Side-chain replacements in a nanobody against acyl carrier protein

The target was acyl carrier protein from Cyanidium caldarium: MVTKEEILKKVQSIVSEQLGISKEQVLVDSHFTNDLGADSLDNVELVMAIEEEFNIVISDIDAEKISNVREAVEFIIDKINNKANA

The starting nanobody, numbered sequentially along its chain, was: EVQLQESGGGLVQAGGSLRLSCAASGSSSTPVIMGWYRQAPGKQREVVAVISSLERTYYVDSVKGRFTISRDNAKNTVYLQMNSLKPEDTAVYYCNVKLTYSRNSREWGKGTLVTVSS

Folding the sequences together gives this model.
């Protein structure tokens, strides 16, 4: 069973490693582009890393809605729950 | 240490096609991201397309519908099929890989020149 806290911690690690910043800088509401300095390629690669870590598919439309850690976690939880409930 | 070997560049008339390939050697790990960037004379290097190990793709808007990126994970090779080429596509095309999602894992090829004549 994957908890929201576990998902949050994994997402923060992904963002930290992808953007080359410390985990302490990755706050739940930090905007990837505006606060953490992600460019368009960084955002695409973050989506790819999340897809691989959680083995989920993120559409282009959904990827556009994910701009911070909170939004990513909420999306991941929703995707995991929908796969389990088939 | 990863070595990147590009091939497939050359001179082609507008409307033509080229297929680029880039093999990554020197690592037993499958790169998590492979891609193509390009740099036209006097311009900054820009992303053209990237593909994940799960084959999720990204294309810059100017090439959507004309270029197709693919990869063969068994060969650690990435391909770029370039159709309907325009003179604006003229650039040095660079292969790029990431072995992990860390920013510091990015490796670059030496580049292959693509020239599209009108």
């Amino acid at each position: 069973m994957v908890t929201k806290e576990e998902i949050l911690k994994k997402v923060q690690s992904i963002v930290s490693e992808q953007l080359g910043i410390s985990k302490e800088q990755v706050l739940v509401d930090s905007h990837f582009t505006n606060d953490l300095g992600a460019d368009s390629l960084d955002n695409v690669e973050l989506v790819m890393a999340i897809e691989e870590e959680f083995n989920i598919v993120i559409s282009d439309i959904d990827a556009e809605k994910i701009s911070n850690v909170r939004e990513a976690v909420e999306f991941i939880i929703d995707k995991i729950n929908n796969k389990a409930n088939a | 240490e990863v070595q990147l070997q590009e091939s497939g560049g050359g001179l082609v008339q507008a409307g033509g096609s080229l297929r680029l390939s880039c093999a990554a050697s020197g690592s037993s790990s499958t790169p998590v991201i492979m891609g193509w960037y390009r740099q036209a004379p006097g311009k900054q290097r820009e992303v053209v397309a990237v593909i994940s190990s799960l084959e999720r793709t990204y294309y810059v808007d100017s090439v959507k519908g004309r270029f197709t990126i693919s990869r063969d994970n068994a060969k650690n090779t990435v391909y770029l099929q370039m159709n309907s080429l325009k003179p604006e596509d003229t650039a040095v095309y660079y292969c790029n890989v990431k072995l992990t999602y860390s920013r510091n894992s990015r490796e670059w090829g030496k580049g292959t020149l693509v020239t599209v004549s009108s």

All structures and effects on binding described here were computed, not measured.

1. S53R/E55R, in CDR2, gave a predicted gain over the starting design. Ser53 had hydrogen-bonded to target Glu52, and the positively charged Arg53 formed a salt bridge instead. Position 55 made no lasting contact either way, although reversing its charge may also have suited this acidic surface. The candidate became the template for further replacements.

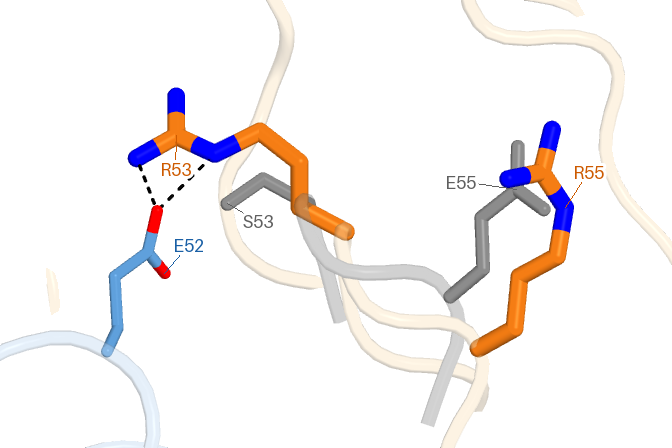
S53R/E55R with target Glu52, showing old side chains in gray, new ones in orange and target residues in blue. These views use one predicted model apiece and draw its polar contacts as dashes; a bond that most other predictions lack is treated as absent in the text.

2. R53S/R56N was expected to reduce affinity sharply, and the template was kept. The candidate could not be placed reliably on the target. In the template, Arg53 paired with target Glu52, while Arg56 formed salt bridges to target Glu51 and Asp60 and hydrogen-bonded to the Ile58 backbone. Short, neutral side chains probably could not sustain that network.

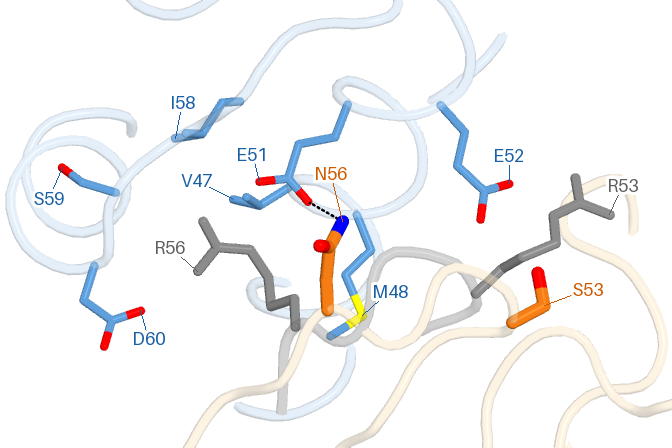
R53S/R56N with target Glu51, Glu52, Ile58, Asp60 and neighbors.

3. Y58R/Y101H/S102L had a negative predicted effect and was dropped. In CDR2, Arg58 kept tyrosine's contact with target Val44 but not Leu41. In CDR3, His101 still hydrogen-bonded to target Glu52 but lost Met48. Thinner hydrophobic coverage may have outweighed the closer fit of Leu102 against target Glu17.

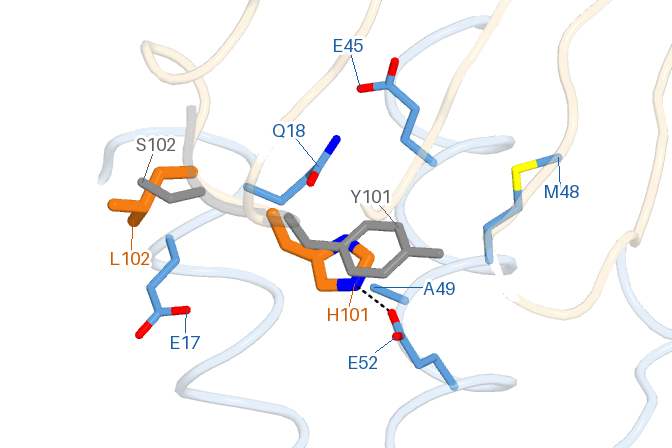
Y101H/S102L with target Glu17, Met48, Ala49, Glu52 and neighbors.

4. T30S/I33V, in CDR1, was expected to enhance affinity and was carried forward. Position 30 had no stable contact before or after. Val33, one carbon smaller than isoleucine, only grazed target Glu45 and Met48, and binder Tyr101 lost its hydrogen bond to target Glu52. These lighter contacts did not explain the gain.

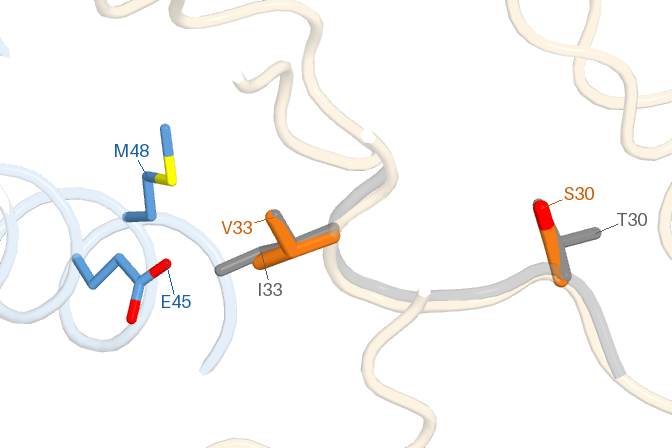
T30S/I33V with target Glu45 and Met48.

5. V32I/Y58K brought a large predicted loss and was discarded. No dependable model of the complex emerged. Val32 had only brushed target Glu52, whereas the Tyr58 ring had covered target Ser40, Leu41 and Val44. Lysine plausibly suited that mostly nonpolar patch poorly, though its effect was not isolated.

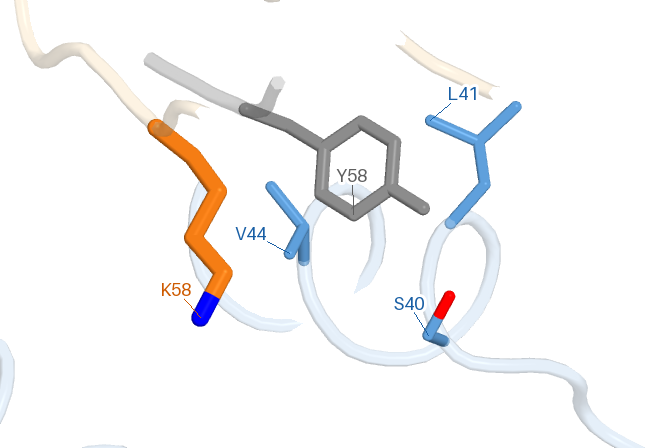
Y58K with target Ser40, Leu41 and Val44.

6. L54I/R56N/Y101F was predicted to diminish binding greatly, so the template stood. Phe101 preserved the ring's contacts, while Ile54 lost touch with target Glu52. Asn56 offered only a hydrogen bond to target Glu51 in place of arginine's salt bridges, backbone bond and nonpolar contacts, making it the likeliest cause.

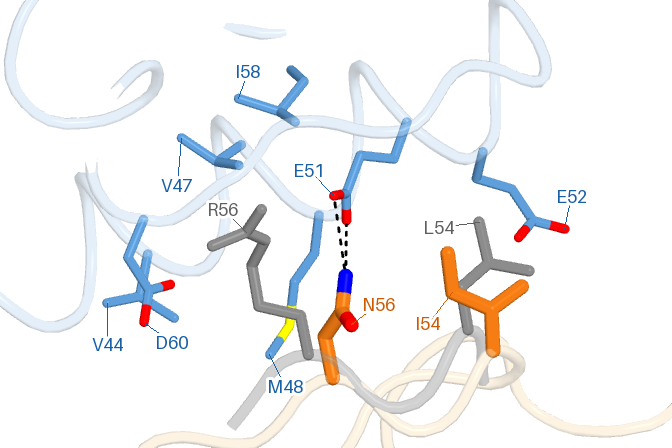
L54I/R56N with target Glu51, Glu52, Ile58, Asp60 and neighbors.

7. The V33I/R53S/K98A candidate was expected to be a weaker binder and was set aside. Ile33 regained closer contact with target Glu45 and Met48, but Ser53 made only a hydrogen bond to target Glu52, and Ala98 in CDR3 gave up the salt bridge to target Glu45. Lost charge pairing probably contributed.

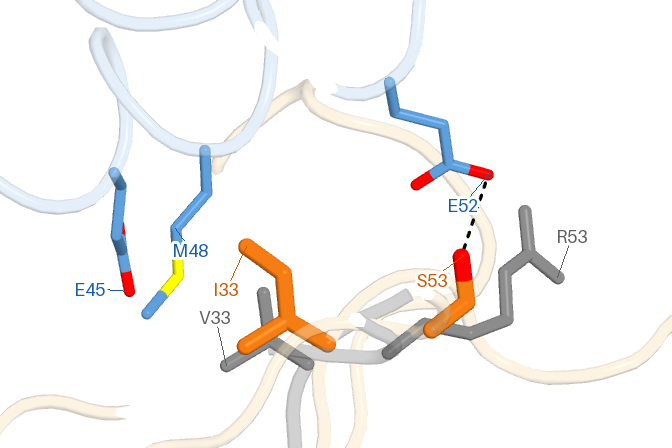
V33I/R53S with target Glu45, Met48 and Glu52.

8. For Y101D/R106Y, the predicted effect was strongly negative, and neither replacement was kept. Tyr101 had lain across target Met48, Ala49 and Glu52, whereas Asp101 made only glancing contacts and brought negative charge to an acidic surface. Also in CDR3, Tyr106 reduced the salt bridge with target Glu45 to a hydrogen bond.

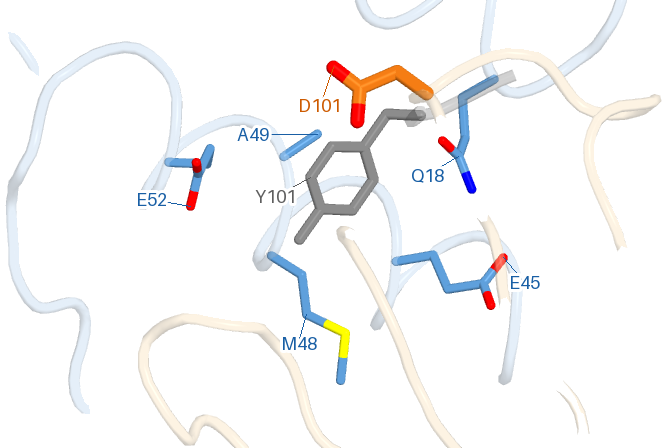
Y101D with target Gln18, Glu45, Met48, Ala49 and Glu52.

9. R53K/Y101K produced a large predicted loss and was dropped. Lys53 maintained the salt bridge to target Glu52. Lys101 found a new one with target Glu53 but abandoned the surface that tyrosine had covered, and binder Tyr58 lost target Ser40 and Leu41. An added charge pair apparently could not repay the lost packing.

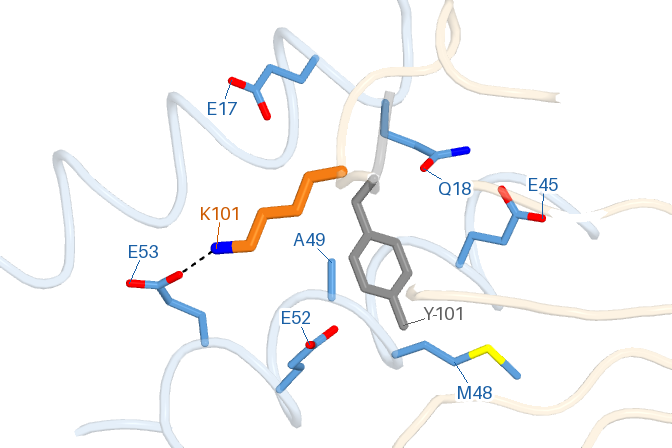
Y101K with target Met48, Ala49, Glu52, Glu53 and neighbors.

10. T57F/Y101K was expected to reduce affinity greatly, leaving the template unchanged. Position 57 in CDR2 only skimmed the target with either side chain. Lys101 again paired with target Glu53 and lost Met48, while binder Lys98 lost its salt bridge and binder Arg103 its bonds to target Glu17 and Leu19. The repeat cast further suspicion on Lys101.

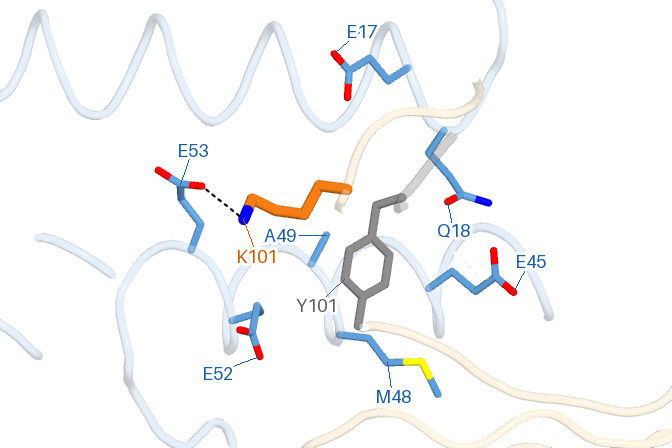
Y101K amid target residues including Glu17, Glu45, Met48 and Glu53.

11. S28T/R53S/L54V was predicted to diminish binding severely and was not retained. Position 28 in CDR1 made no lasting contact either way. Ser53 lost arginine's salt bridge to target Glu52, and the shorter Val54 no longer rested against target Glu51 and Glu52, suggesting that this part of CDR2 had loosened.

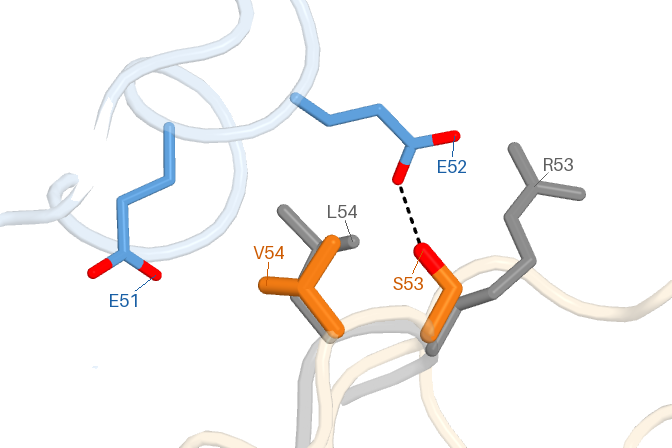
R53S/L54V with target Glu51 and Glu52.

12. With I51N/R103Q, the candidate was expected to be a much weaker binder and was discarded. In CDR3, Arg103 had stretched along target Glu17 to Gly20 and paired with Asp42; Gln103 engaged only target Gln18. Position 51 hardly met target Met48 before or after, but a polar asparagine there may have disturbed the nanobody's own packing.

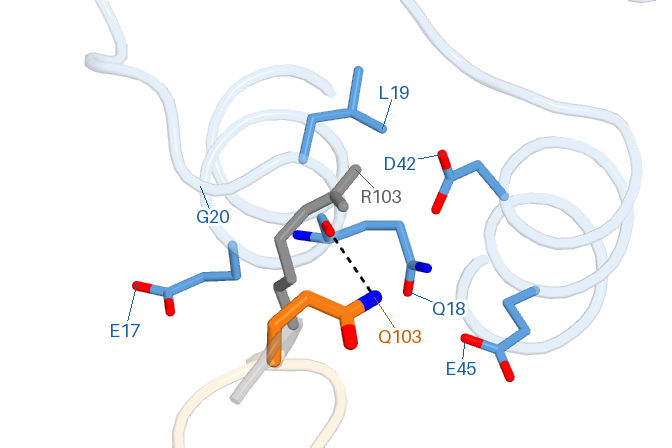
R103Q with target Glu17 to Gly20, Asp42 and Glu45.

13. V33I/L54V/T100S led to a large predicted loss, and the template stayed. Ile33 sat closer to target Glu45 and Met48, and position 100 still had no stable contact. Val54 again lost target Glu51 and Glu52, hinting that leucine's reach mattered. Framework Val47 of the binder also lost target Leu41.

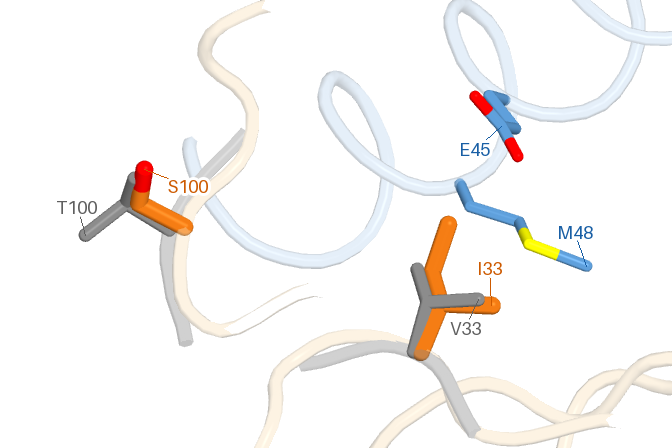
V33I/T100S with target Glu45 and Met48.

14. V33L/S52H had a strongly negative predicted effect and was set aside. Leu33 leaned on target Glu45, and His52 added target Glu52 to serine's contact with Met48. However, binder Val50, Leu54 and Arg56 lost target Leu41, Glu51 and Val47, respectively. The extra bulk may have displaced CDR2.

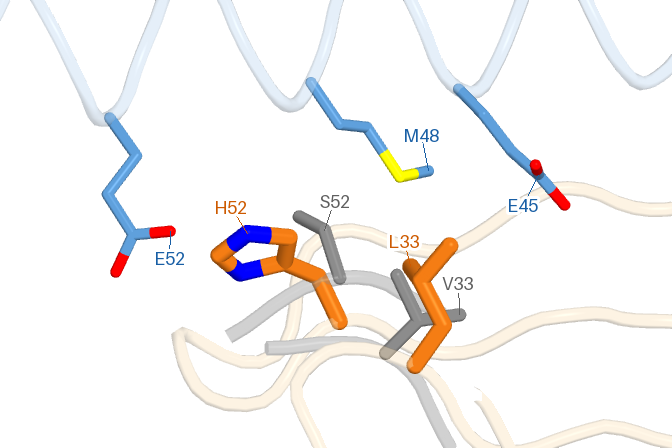
V33L/S52H with target Glu45, Met48 and Glu52.

15. S28T/K98R/R103Q was predicted to boost binding, and this candidate became the template. Thr28 had no stable contact. Arg98 kept the salt bridge to target Glu45 and added a hydrogen bond to Gln18, as arginine's broad guanidinium group allows. Gln103 merely grazed target Glu17, but binder Asn104 now engaged target Glu17 and Gln18, perhaps compensating. R103Q was therefore tolerable here, despite its presence in candidate 12.

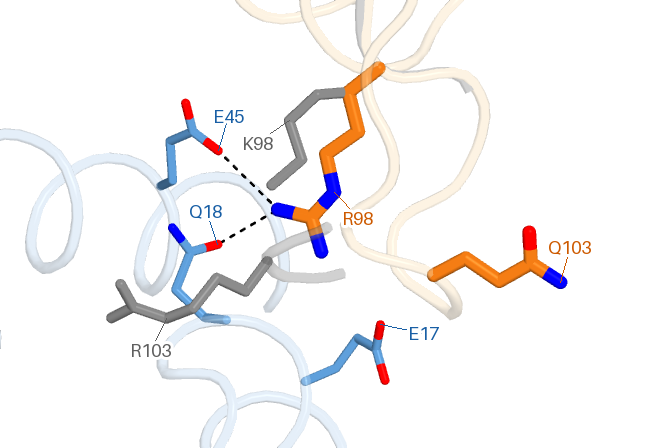
K98R/R103Q with target Glu17, Gln18 and Glu45, the old binder superimposed on the new pose.

16. S52I/L54K/R98L was expected to reduce affinity steeply and was dropped. Its placement was too uncertain to assign new contacts. Leu98 could not reproduce arginine's polar bonds to target Gln18 and Glu45, Ile52 may have crowded target Met48, and Lys54 replaced a leucine that had rested on target Glu51.

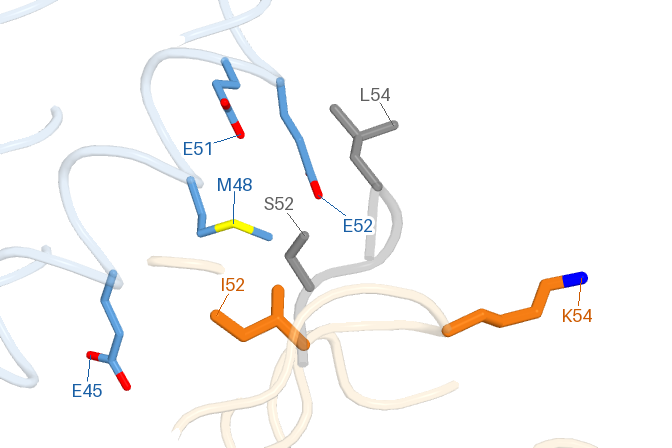
S52I/L54K with target Glu45, Met48, Glu51 and Glu52.

17. L54F/Y101N gave a predicted loss and was not kept. Phe54 reached target Glu52 as well as Glu51. Asn101 hydrogen-bonded to the backbone of target Ala49 but lost Met48, and binder Asn104 loosened its hold on target Glu17. The new contacts apparently fell short of replacing the old.

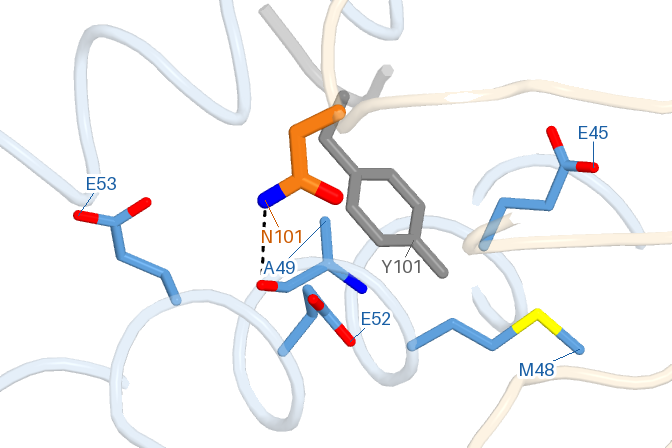
Y101N with target Glu45, Met48, Ala49, Glu52 and Glu53.

18. R98K/N104L was predicted to diminish binding, so the template was retained. Lys98 matched arginine's bonds to target Gln18 and Glu45. Leu104, lacking asparagine's amide, made no lasting contact where Asn104 had hydrogen-bonded to target Glu17 and Gln18, which pointed to position 104 as the likelier cause.

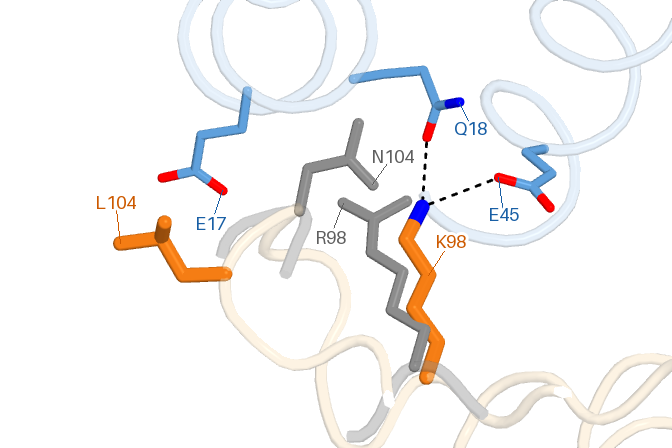
R98K/N104L with target Glu17, Gln18 and Glu45.

The best design was candidate 15, which carried S28T/T30S/I33V/S53R/E55R/K98R/R103Q and was expected to be a much stronger binder than the starting nanobody: EVQLQESGGGLVQAGGSLRLSCAASGSTSSPVVMGWYRQAPGKQREVVAVISRLRRTYYVDSVKGRFTISRDNAKNTVYLQMNSLKPEDTAVYYCNVRLTYSQNSREWGKGTLVTVSS

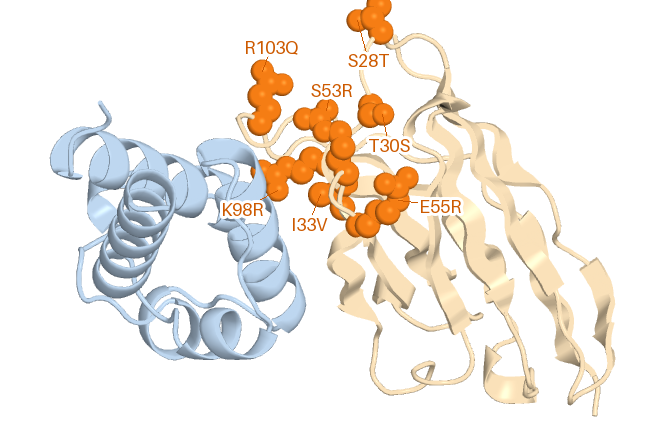
The final complex, with the target in pale blue, the binder in pale orange and side chains that differ from the start as orange spheres.

Overall, the predictions favored positive charges facing the target's acidic residues, arranged around a well-covered hydrophobic patch. In the binder, Arg56 paired with target Glu51 and Asp60, Arg53 with target Glu52, and Arg98 and Arg106 with target Glu45. Aromatic rings were favored at binder positions 58, over target Leu41 and Val44, and 101, over target Met48 and Ala49, with binder Val47 and Val50 also covering target Leu41. The preferred binder had small residues at 33 and 52, leucine's reach at 54, and a hydrogen-bonding asparagine at 104 once Arg103 was gone.

The predictions disfavored candidates that removed the positive charge at binder position 53, 56, 98 or 106, added bulk at 33 or 52, shortened Leu54, or traded Tyr58 or Tyr101 for a charged or smaller polar residue, even when a new salt bridge formed. Because every candidate combined replacements, these preferences for individual positions remained inferences.